The target is a bacterial TolC family protein, or possibly one domain of it: MSDVVEVQDTNVSNGDYPTGAFAQSLYRNNRKIRQDRADQIIESAQIHYKRECEDIALNIKQLQREQDNMLDLSPTDARSLVLASDFNAKEYTEKDIAIGVKIRNLQIKLDIAQKRYESLFGETLNL

The starting design is a 125-residue nanobody (VHH): QVQLVESGGGVVQPGRSLRLSCAASGSTSNFLQMGWYRQAPGKQRELVASIGSRSGGTNYADSVKGRFTISRDNSKNTMYLQMNSLKPEDTAVYYCYADSIKLRRGLYFSSSDYWGQGTQVTVSS

The predicted pose of the binder on its target:
Amino acid sequence: MSDVVEVQDTNVSNGDYPTGAFAQSLYRNNRKIRQDRADQIIESAQIHYKRECEDIALNIKQLQREQDNMLDLSPTDARSLVLASDFNAKEYTEKDIAIGVKIRNLQIKLDIAQKRYESLFGETLNL
Amino acid sequence: QVQLVESGGGVVQPGRSLRLSCAASGSTSNFLQMGWYRQAPGKQRELVASIGSRSGGTNYADSVKGRFTISRDNSKNTMYLQMNSLKPEDTAVYYCYADSIKLRRGLYFSSSDYWGQGTQVTVSS
């Protein structure tokens, strides 16, 4: 945001405007403080929503690591594990699908969060 | 093509400070976060601190809160870990890491993990 608009104009349209030079100085300073606080609130909100989107993306990445690590083996070792007599294909498949559903739900949540950021701040948040 | 290079490790006395640096090269625009892990002998690698690439938001392990500070200099593509009030339990190999995710139209496309080779920090009396 650019610097505070100077108010040196004697064309004041209402009684909200101070009339003396000293009073006008206090008015400008008080207005600048209010604008600076509003800017800080807006900036803090932007950081909050950026962090929300980053956290969702990190959660997606963590779940993908978990899914990739379910077999965490070379192709040869993974084949041997699947063929082992105690391998439970149903349990493995159910866990894999459950992680995939969680990932998909987070992808939808991320899309919503990014669109909300765009709506609130008028700019695209690229991840 | 992405490379992370740590520096600043060494041997120091308890109560002293060190600053670790991680210089990133290659395509860094897709980084989601950067951070530091450490691994002491016989222990699992643990997160020490991280910083979000977009938000600048930081996270710290409880064991280092108030003592360590992570920061990033985007102009140099370098991340720092300021380690104050070092304790013998901080002795470990410290690894720089970075996460990336590539999205297309809001949908997942790919992701990558990048690790440095590590730098030794030893805190001994």
């Amino acid at each position: 945001m650019s610097d505070v608009v100077e108010v040196q104009d004697t064309n004041v349209s209402n009684g909200d405007y101070p009339t003396g030079a000293f009073a006008q100085s206090l008015y400008r300073n008080n207005r600048k403080i209010r604008q600076d606080r509003a800017d800080q609130i807006i900036e803090s909100a932007q950081i909050h929503y950026k962090r929300e989107c980053e956290d969702i993306a990190l959660n997606i990445k963590q779940l993908q690591r978990e899914q990739d690590n379910m077999l965490d083996l070379s192709p040869t070792d993974a084949r041997s594990l699947v063929l082992a007599s105690d391998f439970n294909a149903k349990e493995y498949t159910e866990k894999d699908i459950a992680i995939g559903v969680k990932i998909r739900n987070l992808q939808i949540k991320l899309d919503i969060a990014q669109k909300r950021y765009e709506s609130l701040f008028g700019e695209t948040l690229n991840l | 093509q992405v490379q992370l290079v740590e520096s600043g490790g060494g041997v120091v006395q308890p109560g002293r400070s060190l600053r670790l640096s991680c210089a990133a090269s290659g395509s860094t625009s897709n980084f989601l976060q950067m951070g530091w892990y450490r691994q002491a002998p016989g222990k699992q690698r643990e997160l020490v601190a991280s910083i979000g690439s977009r938000s600048g938001g930081t996270n710290y392990a409880d064991s280092v809160k108030g003592r360590f500070t992570i920061s990033r200099d985007n102009s140099k593509n370098t991340m720092y870990l300021q380690m104050n009030s070092l304790k013998p339990e901080d002795t470990a190999v410290y690894y720089c890491y970075a996460d990336s995710i590539k999205l297309r139209r809001g949908l997942y496309f790919s992701s990558s993990d990048y690790w440095g080779q590590g730098t030794q920090v030893t805190v001994s009396s």

All structures and binding outcomes here are computed rather than measured. The starting design has no reliably predicted position on the target, so none of its contacts can be assigned. Residues are numbered sequentially along each chain, not by an antibody scheme. Each mutant is made from, and compared with, the best design so far, called the baseline.

## Ser100 to Trp

The binder's Ser100, in CDR3, has no known partner and changes to a bulky aromatic residue. Predicted affinity following this substitution turns out lower. The mutant also lacks a reliable pose, so no contact explains the drop. Ser100 stays.

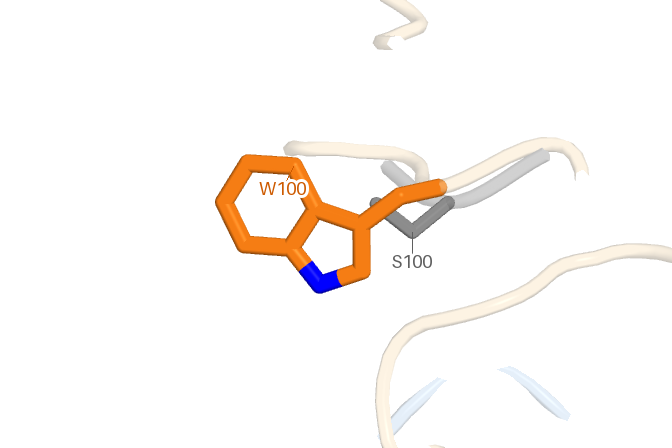
Ser100 to Trp, with the old binder overlaid on the new pose and no target residue near enough to draw; close-ups show old side chains in gray, new ones in orange and target residues in blue. In every panel, a dashed line is a polar contact in that particular model; the text follows the consensus of the predictions, so the two can differ.

## Gly57 to Asp

In the binder's CDR2, Gly57 has no assignable contacts, and Asp adds a negative charge. Modelled binding deteriorates, and the placement remains uncertain. The loop may need glycine's flexibility, though nothing here confirms that. Gly57 is kept.

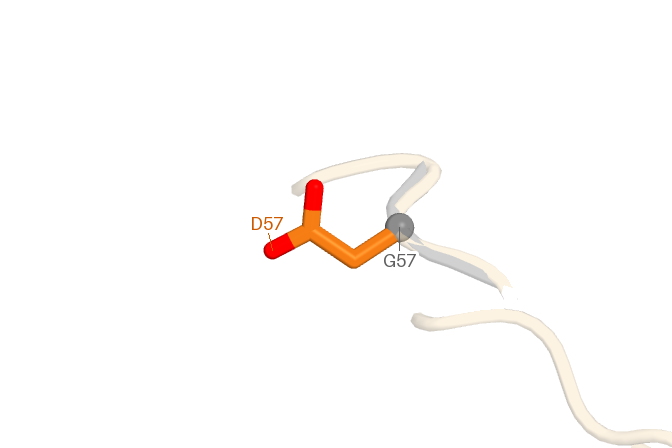
Gly57 to Asp, with the old binder overlaid on the new pose and no target residue within drawing range.

## Gly52 to Trp

The binder's Gly52, also in CDR2 and without known contacts, receives the largest side chain. Under this substitution, the interface is expected to become weaker. No dependable pose emerges to show why, and the baseline stands.

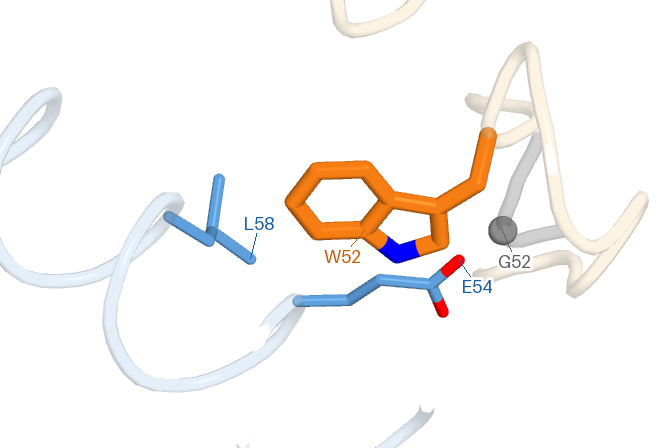
Gly52 to Trp, with target Glu54 and Leu58.

## Asp99 to Gln

The binder's Asp99, in CDR3, has no partner that can yet be identified. Gln removes its charge while staying polar. Computed affinity comes out lower. With neither design firmly placed, the cost cannot be traced to a contact, and Asp99 remains.

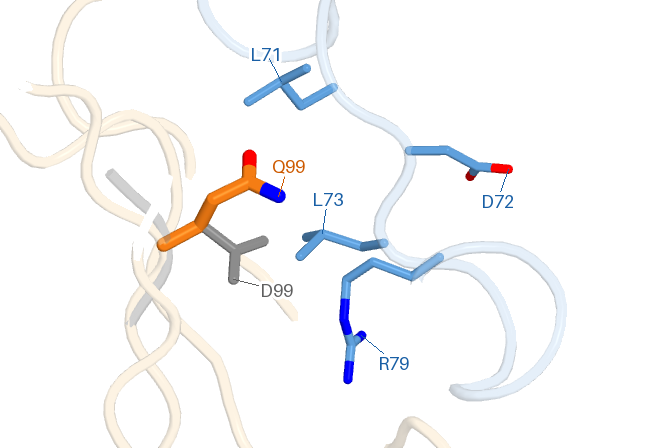
Asp99 to Gln, with the old binder overlaid on the new pose and target Leu71, Asp72, Leu73 and Arg79 drawn.

## Ser100 to Asp

The binder's Ser100, its contacts still unknown, now takes a short acidic side chain. Predicted binding deteriorates, again without a trustworthy pose. Neither bulk nor negative charge helps here in the starting design, which remains the baseline.

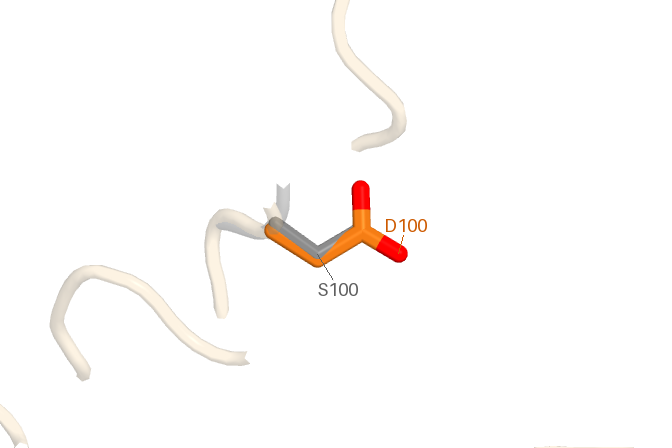
Ser100 to Asp, with the old binder overlaid on the new pose and no target residue close enough to show.

## Arg54 to Lys

The binder's Arg54 lies in CDR2, with no assignable partner. Lys keeps the positive charge on a slimmer side chain. Under this substitution, the modelled interface becomes stronger, and the binder takes up a well-defined position.

Lys54 makes backbone hydrogen bonds with the target's helical Lys50 and Glu54, and rests against target Leu125 in the C-terminal tail. Lysine may fit between helix and tail more easily than arginine's broad guanidinium group, although there is no earlier pose for comparison. This mutant becomes the baseline.

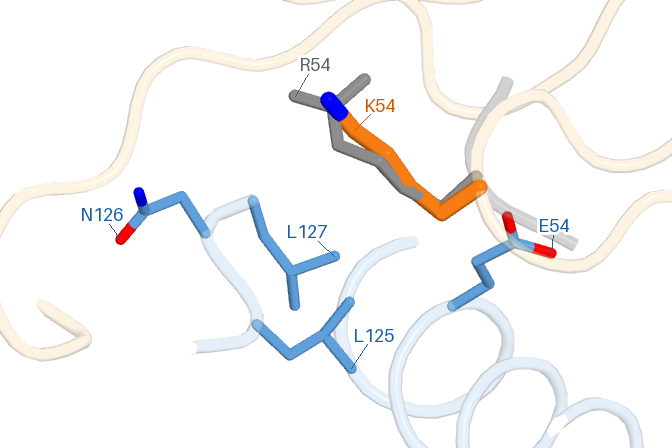
Arg54 to Lys, with target Glu54, Leu125, Asn126 and Leu127.

## Tyr108 to Leu

In CDR3, the binder's Tyr108 lies against target Gln64. Leu removes the ring and hydroxyl. Predicted affinity turns out essentially unchanged. Leu108 meets the same glutamine, suggesting that this contact does not need an aromatic residue. The baseline keeps Tyr108.

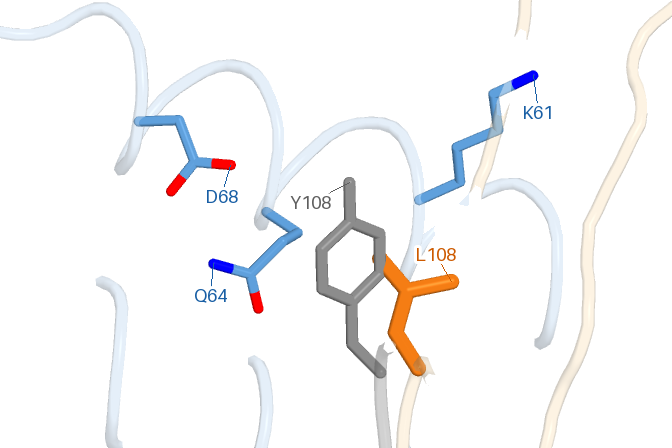
Tyr108 to Leu, with target Lys61, Gln64 and Asp68.

## Asp113 to Gln

The binder's Asp113, in CDR3, forms salt bridges with target Lys61 and Arg65. Gln is longer and neutral. Computed binding deteriorates sharply, and the binder loses its defined position.

An amide can hydrogen-bond but cannot balance these positive charges, which sit one helical turn apart. The salt bridges therefore probably anchor CDR3, and Asp113 is retained.

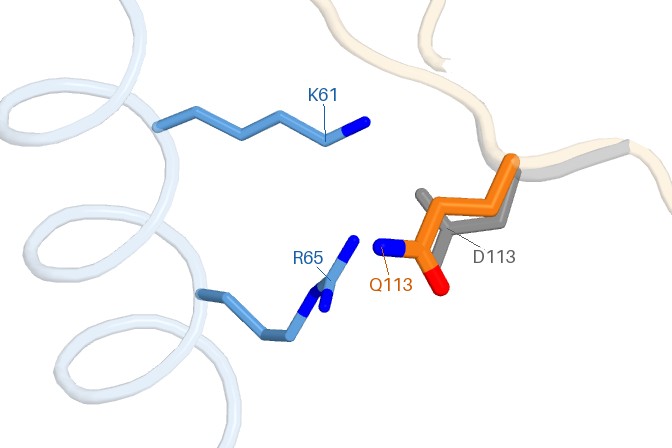
Asp113 to Gln, with the mutant overlaid on the baseline's pose beside target Lys61 and Arg65.

## Ser100 to Leu

In the current baseline, the binder's Ser100 makes a backbone hydrogen bond with target Lys61. Leu brings a branched, nonpolar side chain. The interface is expected to become much weaker, and no reliable pose survives.

Leucine could in principle make the same backbone bond, so the likelier problem is crowding or an altered loop shape. Trp, Asp and Leu are all larger than serine and all fare worse, though the first two come from a design that had no firm pose. Ser100 stays.

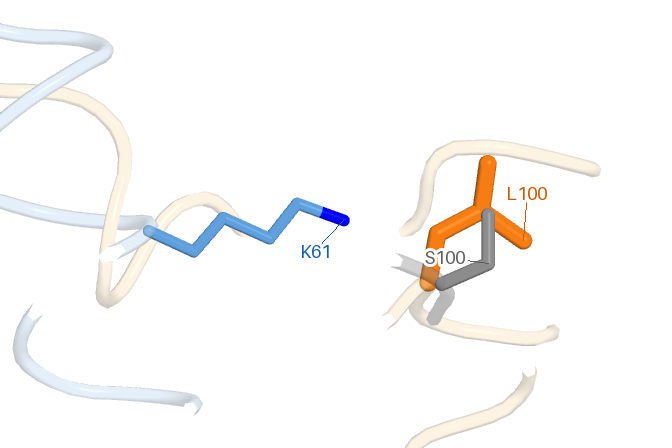
Ser100 to Leu, with the mutant overlaid on the baseline's pose beside target Lys61.

## Ser111 to Phe

The binder's Ser111, in CDR3, sits against target Lys61 and is replaced by a large hydrophobic residue. Predicted affinity following the substitution is higher.

Phe111 spreads over target Ala57, Ile60, Lys61 and Gln64. These offer small hydrophobic groups and the carbon stems of polar side chains, a surface that a ring probably covers better than serine can. Elsewhere, binder Lys54 and Ile101 reach target Leu127, and binder Leu107 reaches target Asp111. Backbone hydrogen bonds are lost from binder Lys54 to target Lys50 and from binder Ser112 to target Lys61. Phe111 joins Lys54 in the baseline.

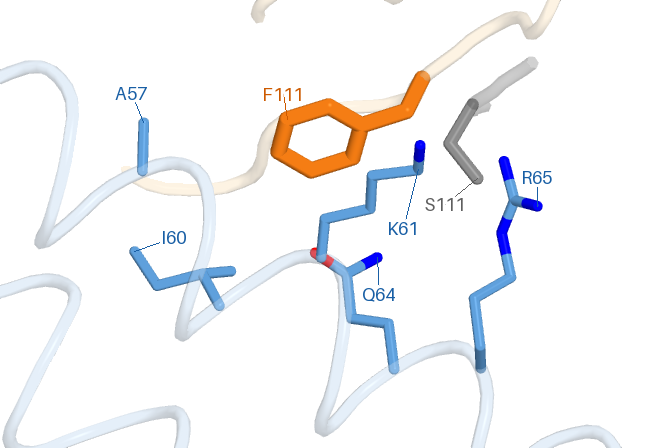
Ser111 to Phe, with target Ala57, Ile60, Lys61, Gln64 and Arg65.

## Gly52 to Tyr

The binder's Gly52 only grazes target Glu54. Tyr adds a ring tipped with a hydroxyl. Modelled binding improves greatly.

Tyr52 lies along target Arg51, Glu54, Asp55 and Leu58, and hydrogen-bonds to Asp55. It appears to fill space that glycine leaves empty, with a ring suited to the leucine and the stems of the charged residues, and a polar tip suited to the aspartate. The earlier Trp lacked that hydroxyl and was also tested without Lys54 and Phe111. Meanwhile, binder Phe111 gains a backbone hydrogen bond with target Arg65, and binder Gln33 loses touch with target Leu58. Tyr52 is carried forward.

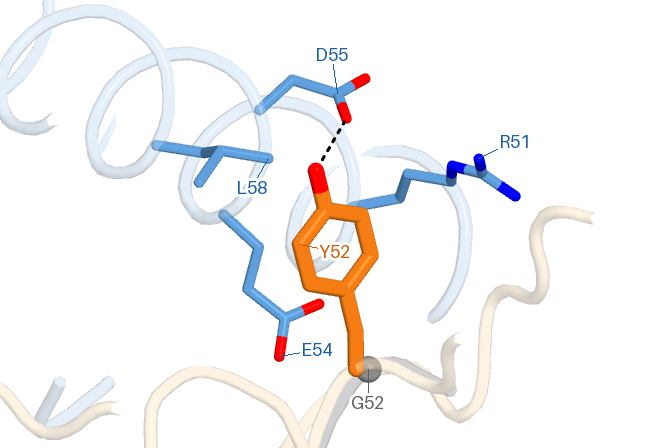
Gly52 to Tyr, with target Arg51, Glu54, Asp55 and Leu58.

## Leu107 to Phe

The binder's Leu107, in CDR3, contacts Gln107, Ile108 and Asp111 on another helical stretch of the target. With Phe in its place, the predicted interface is neither appreciably stronger nor weaker.

Phe107 keeps those neighbors and adds a backbone hydrogen bond with target Gln107. Binder Asn30 gains a hydrogen bond to the backbone of target Leu127, and binder Phe109 meets target Ile60, but binder Phe111 loses its bond with target Arg65. Either hydrophobic side chain seems adequate, and the extra contacts bring no clear benefit. Leu107 remains.

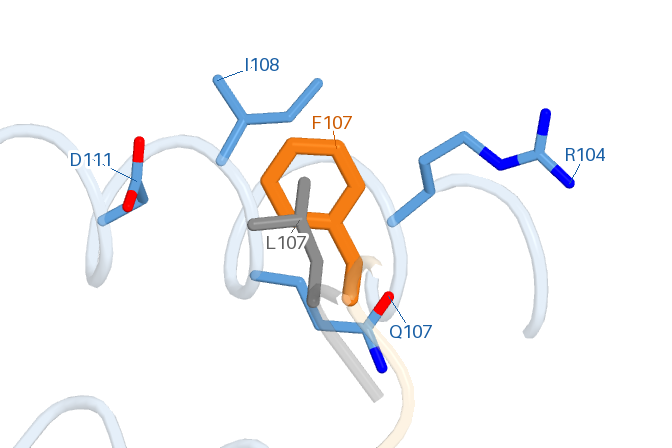
Leu107 to Phe, with target Arg104, Gln107, Ile108 and Asp111.

## Leu32 to Ala

In CDR1, the binder's Leu32 nestles against target Glu54, Ala57 and Leu58. Ala trims it to a methyl group. Computed affinity turns out lower.

Ala32 just brushes target Glu54, and the backbone bond between binder Phe111 and target Arg65 disappears. Leucine's reach probably matters for covering the nonpolar patch that lies between the CDR2 and CDR3 contacts. The baseline keeps Leu32.

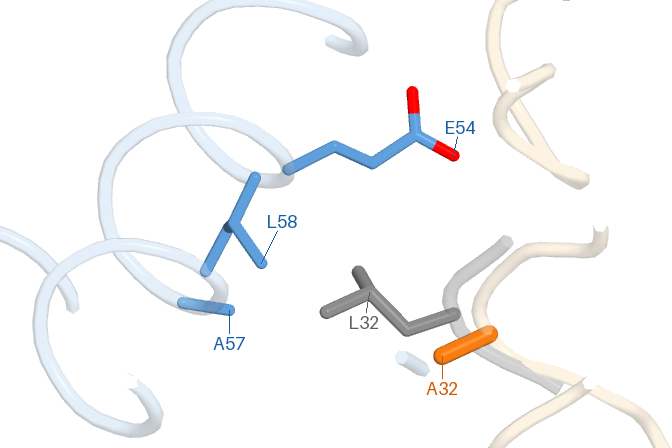
Leu32 to Ala, with target Glu54, Ala57 and Leu58.

## Tyr108 to His

The binder's Tyr108 now makes only glancing contact with target Gln64 and Gln107. His offers a smaller, more polar ring. Predicted binding remains comparable. His108 skims target Gln107 alone, consistent with a position at the rim of the interface. The substitution is not adopted.

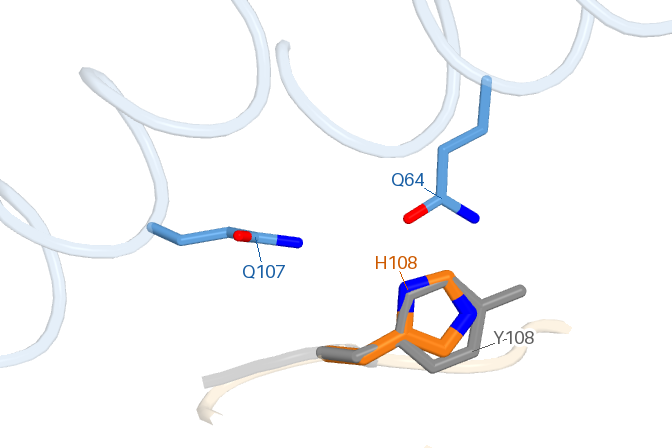
Tyr108 to His, with target Gln64 and Gln107.

## Tyr52 to Trp

The binder's Tyr52 covers target Arg51, Glu54, Asp55 and Leu58, with a hydrogen bond to Asp55. Trp enlarges the ring system and drops the hydroxyl. Under this substitution, the modelled interface becomes weaker.

Trp52 keeps the other neighbors but no longer engages target Asp55. Binder Leu32 also loses target Leu58, while binder Ser53 and Thr58 lose their backbone hydrogen bonds with target Glu54 and Arg51, respectively. The wider ring may displace nearby residues, so both shape and the missing hydroxyl could contribute. Tyr52 stays.

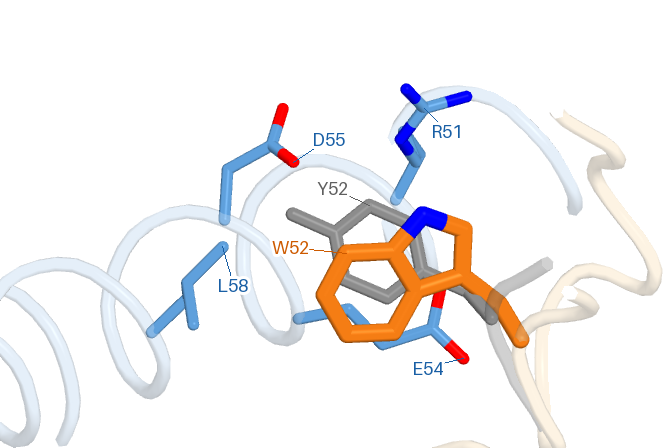
Tyr52 to Trp, with target Arg51, Glu54, Asp55 and Leu58.

## Ser112 to Ala

The binder's Ser112, in CDR3, has no persistent contact with the target. Ala removes its hydroxyl. Expected affinity comes out about the same. Ala112 has only a faint contact with target Arg65, and the hydroxyl seems dispensable. The baseline is unchanged.

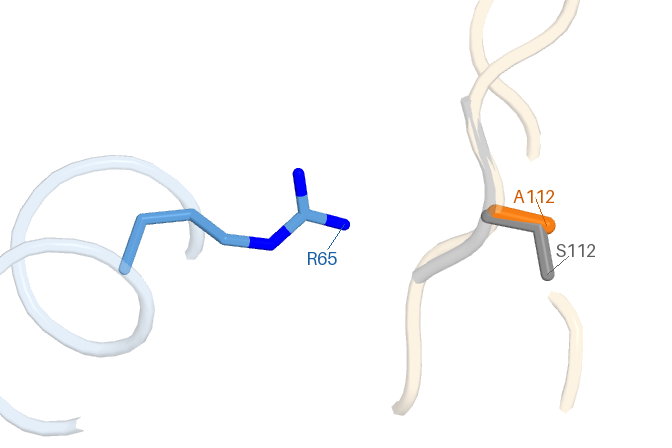
Ser112 to Ala, with target Arg65.

## Tyr108 to Phe

The binder's Tyr108, lightly touching target Gln64 and Gln107, loses just its hydroxyl. Computed binding stays comparable, with Phe108 grazing target Gln107. Since Leu, His and Phe all perform much like Tyr, this side chain probably contributes little. Tyr108 is kept.

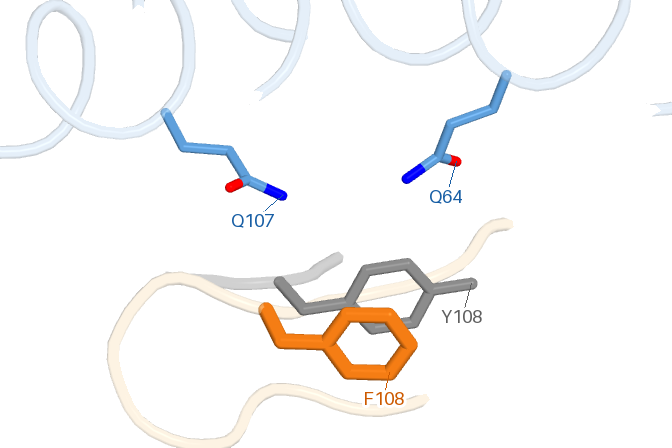
Tyr108 to Phe, with target Gln64 and Gln107.

## Ser55 to Asp

The binder's Ser55, in CDR2, tucks against target Lys50 and Arg51 and hydrogen-bonds to target Glu54 through both backbone and side chain. Asp introduces a negative charge. The predicted interface becomes far weaker, and the pose is no longer reliable.

Although the neighboring lysine and arginine might seem to invite an acid, serine's hydrogen-bond partner is a glutamate. Asp likely swaps a donor for a group that repels that partner, and may also crowd the site. Ser55 is retained.

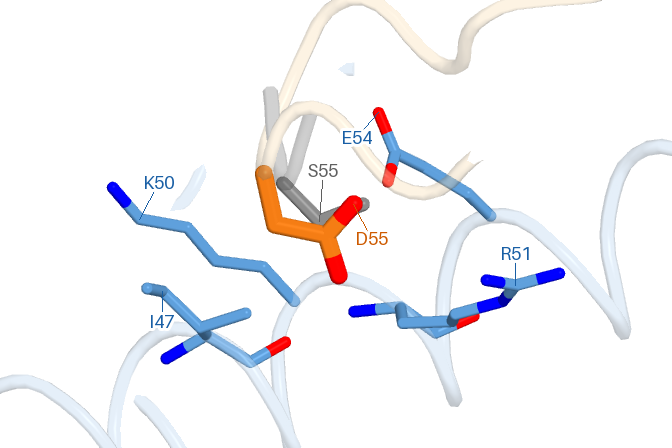
Ser55 to Asp, with the mutant overlaid on the baseline's pose beside target Ile47, Lys50, Arg51 and Glu54.

## The final design

The best design overall combines Arg54 to Lys, Ser111 to Phe and Gly52 to Tyr. It is predicted to bind far better than the start, with a confidently modelled interface.

Its sequence is: QVQLVESGGGVVQPGRSLRLSCAASGSTSNFLQMGWYRQAPGKQRELVASIYSKSGGTNYADSVKGRFTISRDNSKNTMYLQMNSLKPEDTAVYYCYADSIKLRRGLYFSFSDYWGQGTQVTVSS

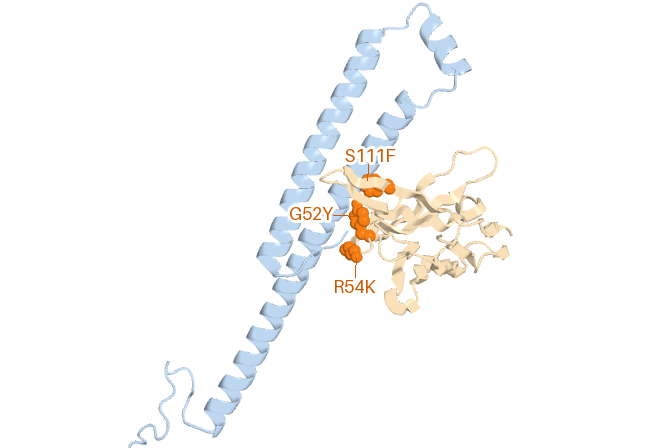
The whole final complex, with the target in pale blue, the binder in pale orange and the side chains that differ from the start as orange spheres.

## What this target wants

The predictions favor a binder that follows the target's helical face from Lys50 to Arg65. At the CDR2 end, they favor Tyr at binder position 52, covering target Leu58 and bonding to target Asp55. A small hydrogen-bond donor such as Ser suits binder position 55, facing target Glu54. Lys is preferred to Arg at binder position 54, where it reaches the target's tail.

In the middle, the preference is for hydrophobic coverage, from binder Leu32 over target Ala57 and Leu58 and from binder Phe111 over target Ile60 and Lys61. At the basic end, the predictions favor an acid at binder position 113, paired with target Lys61 and Arg65. Binder Asp99 also forms a salt bridge with target Lys61 in the final model, although its only substitution was made before a pose emerged.

On the binder, the predictions argue against neutralizing Asp113, putting an acid at 55, enlarging Ser100, shortening Leu32 or using Trp at 52. Asp at 57 is also disfavored, on weaker evidence. Positions 107, 108 and 112 tolerate the substitutions tried, but none brings a clear predicted gain.